# Mutating a minibinder against a Micrococcales antitoxin

The target is an antitoxin from Micrococcales, or possibly one domain of it.

Target sequence: MSAITATDARRNLFGLIQQVNEDHTPVEVVSKHGNAVIISKDDYDAITETAYLLRHTKGAQRLLAALERARRGEFETHELHEA

Starting binder sequence: SSPAQQRVRYIFRPIRRLARELEEILLAQVKEEKKADVRKAIAKLLEKIDGAQKDVEDFIDKNGDEGAQDLIKDYVNELADEFDKIVKEFQGNN

This is the structural model for those sequences.
């Protein structure tokens, strides 16, 4: 994630809004008062939709667990002992 | 659109994204002769996700927001079962 100063963000705010909506790459804004992130509304909504899913359905954790089992390659056999 | 319809989008859009991610994971892991079967299974899963979303949207249109959360939870559990079945099918029989 690229970073810019708060001064640069202020100077180029409309360009930053266009940029994050077009390339979907968040921009960090650094300052001595703390850091912030500029992110497209669509990307923010995707993150909050995932959080909402996890909060409101027990099935969501099962969905994510299934993907994690697939990523680990649960069919890997040479190091596993079935109980 | 109503707040309930937006809530439906918030739930089914990431589920659809996860189905596409599962496809990518499995295609990277299975033998070449299994890849068509993976794509077919994921296509059927995506159809089920779309059908579930439509059923919930139709429920809300007919009945309003009351009861929609329970229906959504039921569908998400059903879809989780389908994800589990696909992972088990293509992770093979260890």
């Amino acid at each position: 994630m690229s970073a810019i100063t708060a001064t640069d963000a202020r100077r180029n705010l409309f360009g930053l809004i266009q940029q994050v909506n077009e390339d979907h790459t968040p921009v960090e804004v650094v300052s001595k008062h703390g850091n912030a992130v500029i992110i497209s509304k669509d990307d923010y909504d995707a993150i909050t939709e995932t959080a909402y899913l996890l909060r409101h359905t027990k099935g969501a954790q099962r969905l994510l667990a299934a993907l994690e089992r697939a990523r680990r390659g649960e069919f890997e056999t040479h190091e596993l002992h079935e109980a | 659109s109503s707040p309930a319809q937006q809530r439906v989008r918030y739930i089914f859009r990431p589920i659809r994204r996860l189905a596409r991610e599962l496809e990518e994971i499995l295609l990277a892991q299975v033998k070449e002769e299994k890849k068509a079967d993976v794509r077919k299974a994921i296509a059927k899963l995506l159809e089920k996700i779309d059908g579930a979303q439509k059923d919930v949207e139709d429920f809300i249109d007919k009945n309003g927001d009351e009861g929609a959360q329970d229906l959504i939870k039921d569908y998400v559990n059903e879809l989780a079962d389908e994800f589990d079945k696909i992972v088990k099918e293509f992770q093979g029989n260890n």

Every structure and binding outcome here is computed, and none is measured.

## Step 1: glutamate 21 to serine

Glu21, in the binder's first helix, rests against target Leu67 and forms a salt bridge with target Arg71. Does serine make a weaker or stronger partner? Apparently neither, by prediction, so the starting design remains the incumbent, our best so far. Ser21 only grazes Leu67, while binder Arg13 gains packing on target Glu49. The lost bridge seems dispensable.

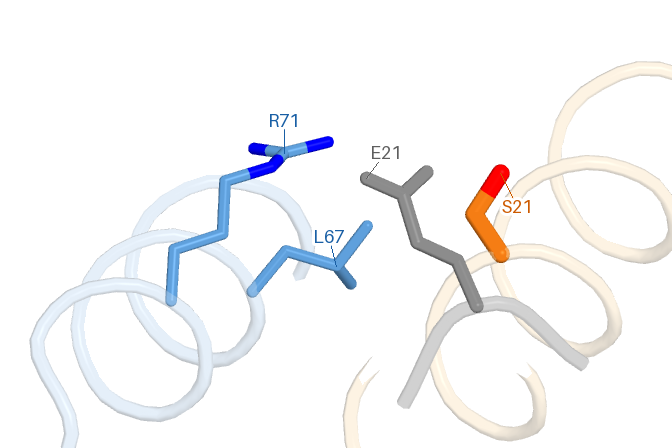
Glutamate 21 to serine, with the old side chain gray, the new one orange, and target Leu67 and Arg71 blue. These views use one predicted model apiece and draw its polar contacts as dashes; some don't hold up in repeat predictions, and the text doesn't count them.

## Step 2: asparagine 77 to histidine, alanine 80 to glutamate, glutamine 91 to methionine

In the binder's third helix, Asn77 hydrogen-bonds through its backbone to target Arg62, Ala80 lies against target Arg62 and Leu63, and Gln91 meets target Glu74. What is your verdict on replacing all three: tighter, looser or the same? Looser, the prediction says. The variant cannot be placed reliably, so crowding by Glu80 is only one possible cause.

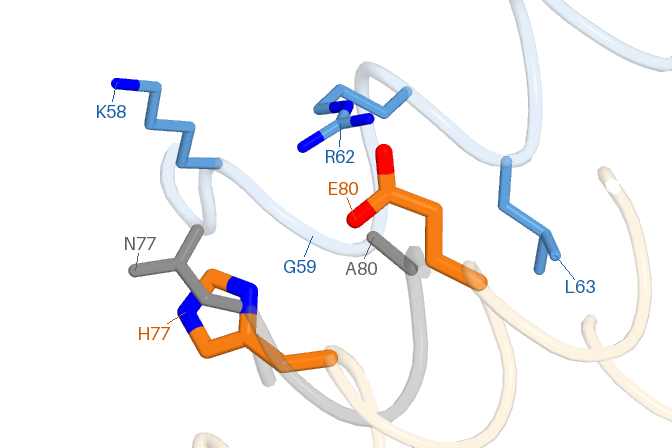
Alanine 80 to glutamate and asparagine 77 to histidine, with target Lys58, Gly59, Arg62 and Leu63.

## Step 3: leucine 26 to phenylalanine, leucine 79 to histidine, aspartate 81 to proline

Binder Leu26 and Leu79 brush target Ala70 and Leu63 respectively, and binder Asp81 pairs with target Arg62. How does this variant stack up against the incumbent? Behind it in predicted binding, with an uncertain pose. Proline removes a charge and may disrupt the third helix, though its effect is not isolated.

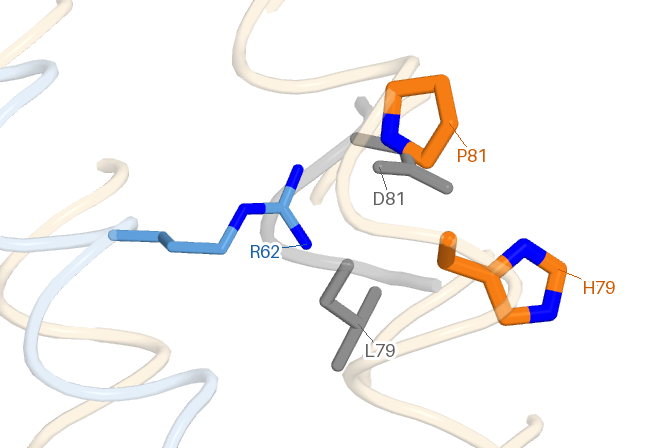
Aspartate 81 to proline and leucine 79 to histidine, laid onto the incumbent's pose, with target Arg62.

## Step 4: asparagine 94 to glutamine

Asn94 ends the binder and has no lasting contact with the target. Does the glutamine variant hold on as well? Just as well, by prediction, and the incumbent stays. Gln94 finds no steady partner either.

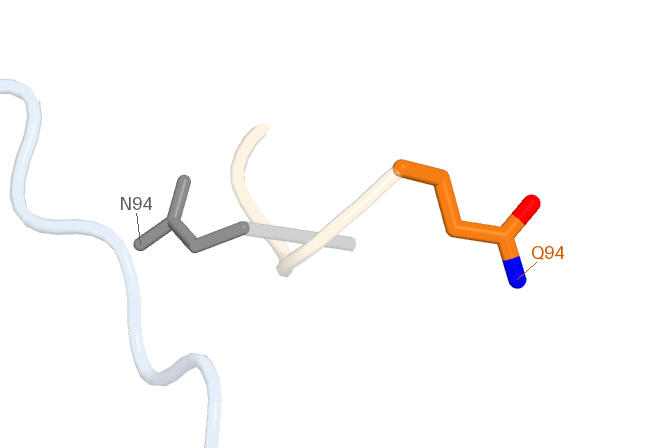
Asparagine 94 to glutamine, with the old binder laid onto the new pose and no target residue close enough to draw.

## Step 5: arginine 7 to glutamate

Arg7, early in the binder's first helix, skims target Tyr52. Does reversing its charge weaken or strengthen binding? Neither, in the model. Glu7 packs against Tyr52 and hydrogen-bonds to it, and binder Arg13 leans on target Glu49. The added contacts bring no clear advantage, and the mutation is set aside.

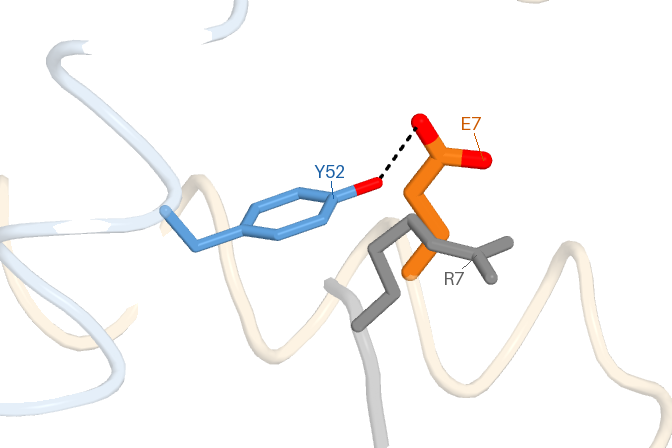
Arginine 7 to glutamate, with target Tyr52.

## Step 6: isoleucine 15 to tryptophan, isoleucine 25 to glutamate, glutamine 29 to glutamate

Along the binder's first helix, Ile15 contacts target Leu53 and Leu63, Ile25 contacts target Ala70 and Arg71, and Gln29 hydrogen-bonds to that alanine's backbone. Tighter, looser or the same after these mutations? Predicted binding is looser, and no dependable pose emerges. Tryptophan may be too bulky, or the glutamates may spoil the fit around Ala70.

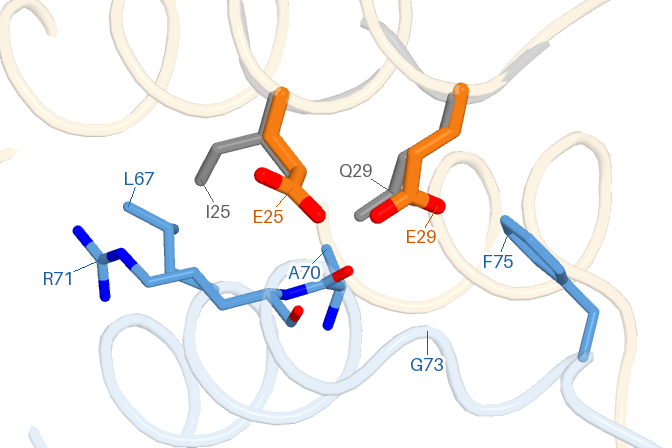
Isoleucine 25 to glutamate and glutamine 29 to glutamate, laid onto the incumbent's pose, with target Leu67, Ala70, Arg71, Gly73 and Phe75.

## Step 7: leucine 22 to methionine

Leu22, in the binder's first helix, just reaches target Leu67 and Ala70. Where does methionine stand against the incumbent? Roughly level in computed binding, so leucine stays. Met22 settles against target Ala66 and Leu67, suggesting that either nonpolar side chain suits this spot.

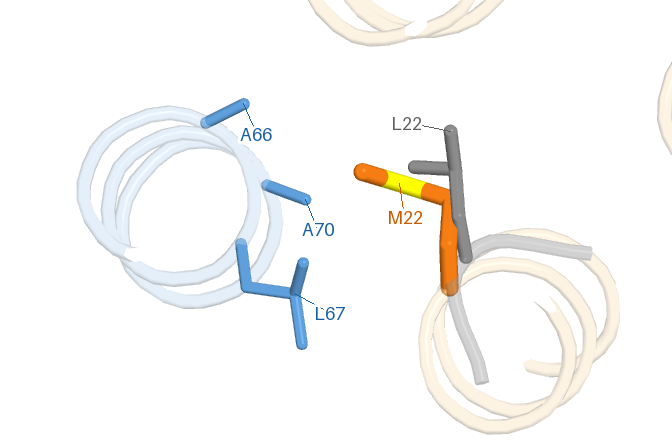
Leucine 22 to methionine, with target Ala66, Leu67 and Ala70.

## Step 8: isoleucine 11 to leucine, proline 14 to asparagine, isoleucine 15 to tyrosine

In the binder's first helix, Ile11 touches target Tyr52, Pro14 touches target Glu49 and Leu53, and Ile15 touches target Leu53 and Leu63. Does the binder hold on as well with all three replaced? No, it is predicted to hold less well. Its placement is unclear, but the new polar groups may suit the target's leucines poorly.

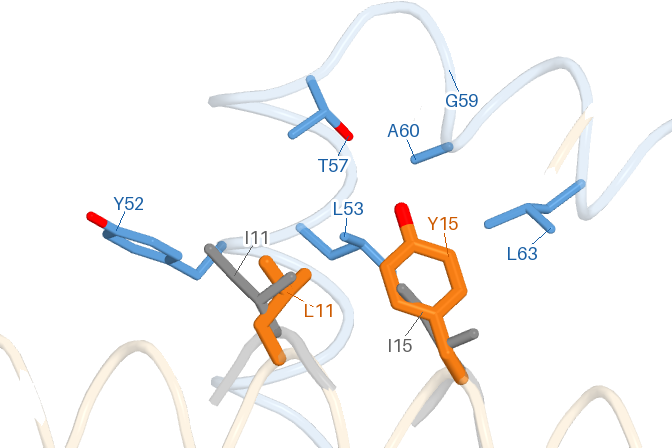
Isoleucine 15 to tyrosine and isoleucine 11 to leucine, laid onto the incumbent's pose, with target Tyr52, Leu53, Thr57, Gly59, Ala60 and Leu63.

## Step 9: valine 76 to isoleucine

Val76, in the binder's third helix, sits against target Gly59. Does one more carbon make a weaker or stronger partner? Neither, the prediction suggests, and valine stays. The pose is too uncertain to show how isoleucine fits.

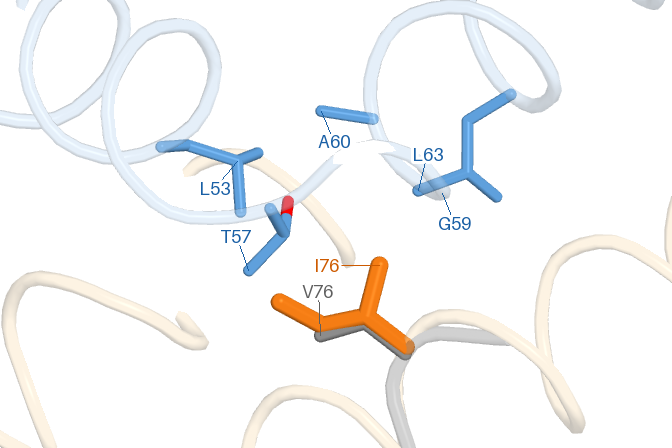
Valine 76 to isoleucine, laid onto the incumbent's pose, with target Leu53, Thr57, Gly59, Ala60 and Leu63.

## Step 10: lysine 73 to arginine

Lys73, in the binder's third helix, lightly contacts target His56 and Thr57. Your verdict on arginine: tighter, looser or the same? Tighter, by prediction, and this variant becomes the incumbent. Arg73 makes no consistent contact with the target, so the contacts leave the gain unexplained.

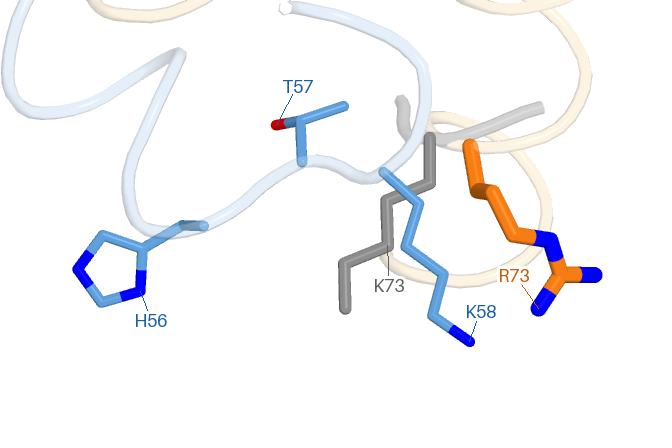
Lysine 73 to arginine, with target His56, Thr57 and Lys58.

## Step 11: arginine 73 to aspartate

Binder Arg73 lacks a steady partner, and aspartate is shorter and oppositely charged. How does it compare with the incumbent? Far ahead in predicted binding, and it is carried forward.

Asp73 nestles against target Thr57 and Lys58 and hydrogen-bonds to the Lys58 backbone. Binder Ile11 gains target Thr57, binder Leu18 gains target Leu63, and binder Gln69 hydrogen-bonds to the backbone of target His56. Binder Tyr10 and Ile11 lose target Glu49 and Leu53 respectively. A short hydrogen-bond acceptor probably fits this target loop better than a long basic side chain.

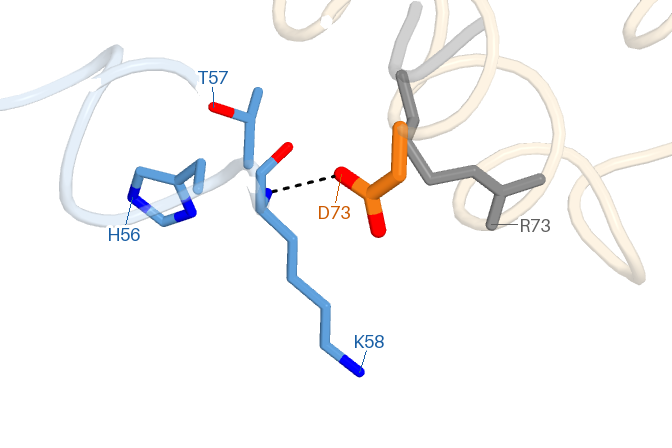
Arginine 73 to aspartate, with target His56, Thr57 and Lys58.

## Step 12: lysine 88 to aspartate

Lys88, late in the binder's third helix, grazes target Phe75. Does the aspartate variant hold on as well? About as well, in the model, so lysine stays. Asp88 forms a salt bridge with target Arg69, and binder Phe83 and Val87 gain target Ala66 and Arg69 respectively. Competition from water may limit the bridge's value.

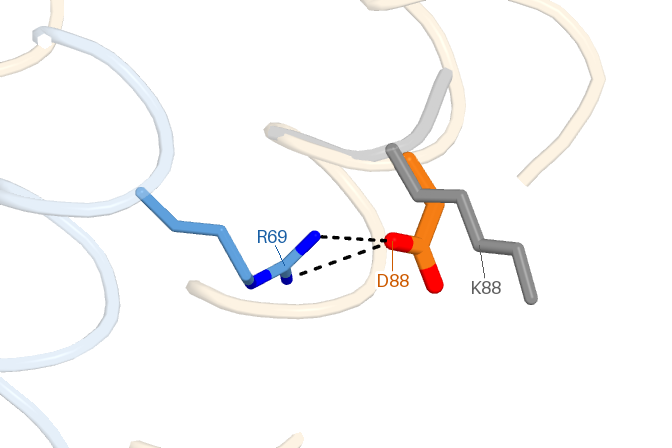
Lysine 88 to aspartate, with target Arg69.

## Step 13: glutamine 91 to lysine

Binder Gln91 now lies against target loop residues Gly73 and Phe75. Is the lysine variant a weaker or stronger partner? Apparently neither, as computed, and the incumbent stands. Lys91 keeps only Gly73, suggesting that the Phe75 contact matters little.

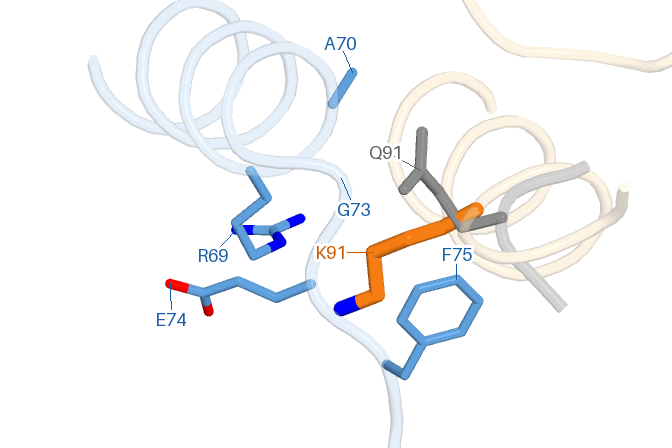
Glutamine 91 to lysine, with target Arg69, Ala70, Gly73, Glu74 and Phe75.

## Step 14: aspartate 55 to threonine

Asp55, in the binder's second helix, has no regular target contact. Tighter, looser or the same with threonine? About the same, by prediction, so it is not kept. Thr55 also stays out of the interface, although binder Gln91 gains a hydrogen bond to the backbone of target Ala70.

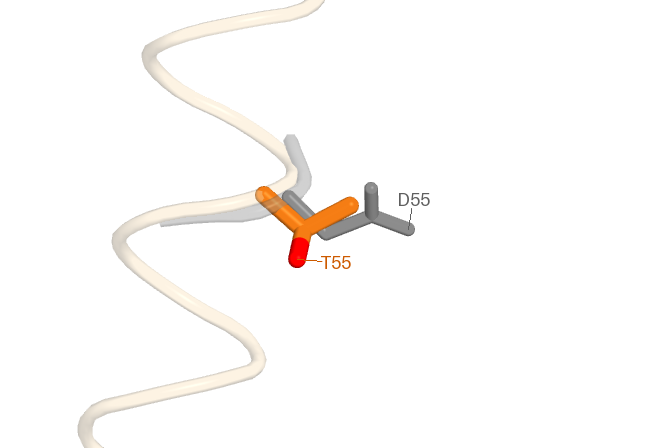
Aspartate 55 to threonine, with no target residue close enough to draw.

## Step 15: tyrosine 10 to arginine, lysine 40 to glutamate, aspartate 73 to asparagine

On the binder, Tyr10 rests on target Tyr52, Lys40 in the second helix has no stable target contact, and Asp73 engages target Thr57 and Lys58. How does this variant stack up? Ahead in predicted binding, making it the incumbent.

Arg10 and Asn73 keep their predecessors' contacts, Glu40 gains none, and binder Arg7 loses its packing on Tyr52. These contacts do not explain the gain, and no single mutation can take credit. The hydrogen bond to Lys58 does survive without a negative charge.

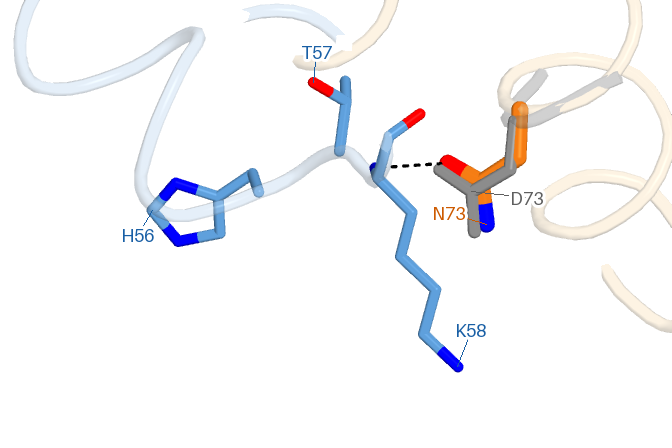
Aspartate 73 to asparagine, with target His56, Thr57 and Lys58.

## Step 16: arginine 17 to methionine, alanine 80 to leucine, aspartate 81 to leucine

On the binder, Arg17 touches target Ala46, Ala80 fits against target Arg62 and Leu63, and Asp81 forms a salt bridge with that arginine. Does this more hydrophobic variant hold on as well? No, it is predicted to hold far less well, with no trustworthy pose. Crowding at position 80 and the loss of Asp81's charge could both contribute.

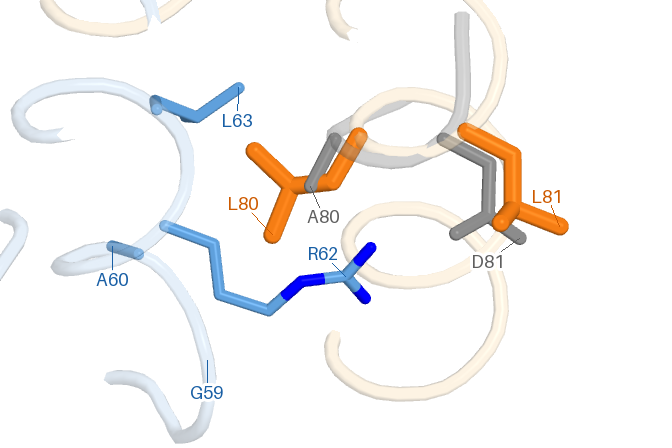
Alanine 80 to leucine and aspartate 81 to leucine, laid onto the incumbent's pose, with target Gly59, Ala60, Arg62 and Leu63.

## Step 17: alanine 80 to isoleucine

Here binder Ala80, beside target Arg62 and Leu63, changes alone. Does isoleucine make a weaker or stronger partner? Weaker, the prediction suggests, so alanine stays.

Ile80 touches the same residues and binder Ile11 gains target His56. However, binder Val76 leaves target Gly59, and binder Asn77 loses hydrogen bonds with target Lys58 and Arg62. Extra bulk probably pushes the third helix away, which would also fit the glutamate and leucine variants.

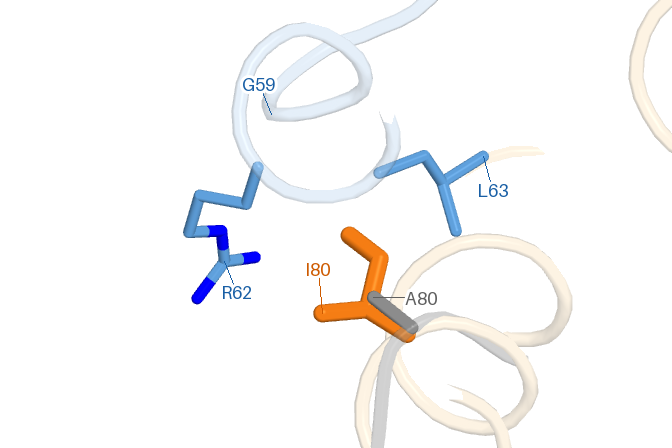
Alanine 80 to isoleucine, with target Gly59, Arg62 and Leu63.

## The final design and what the target favors

The best design comes from step 15 and is predicted to bind far better than the start. Its net mutations are tyrosine 10 to arginine, lysine 40 to glutamate and lysine 73 to asparagine.

Final binder sequence: SSPAQQRVRRIFRPIRRLARELEEILLAQVKEEKKADVREAIAKLLEKIDGAQKDVEDFIDKNGDEGAQDLINDYVNELADEFDKIVKEFQGNN

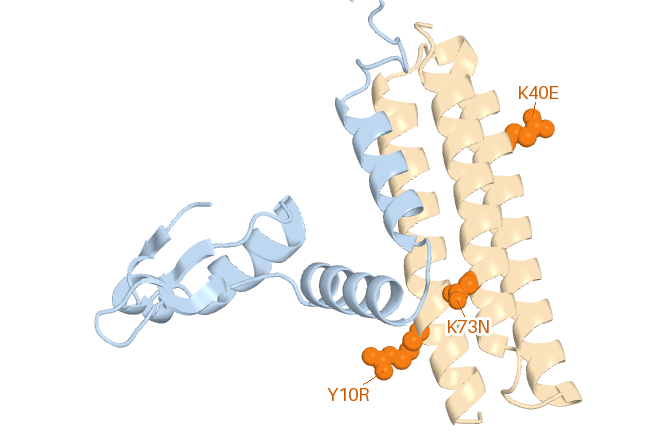
The final complex, with the target pale blue, the binder pale orange, and side chains that differ from the start as orange spheres.

The predictions favor a nonpolar face across the binder's first and third helices. Binder Ile11, Pro14, Ile15, Leu18, Leu22, Ile25, Phe83 and Val87 cover a target strip that includes Tyr52, Leu53, Leu63, Leu67 and Ala70. Beside it, binder Asp81 and Asp84 pair with target Arg62, and Asp84 also reaches target Arg69. Most of these roles are inferred from contacts rather than from single mutations.

The clearest preferences are for a short hydrogen-bond acceptor, aspartate or asparagine, at binder position 73 facing the target's Lys58 backbone, and for a small residue such as alanine at binder position 80. Salt bridges from binder positions 21 and 88 make little predicted difference. The predictions favor avoiding bulk at position 80 and, on the weaker evidence of combined mutations, avoiding large aromatics at 15, polar residues in the nonpolar face, and replacements for Asp81 that remove its charge or break its helix.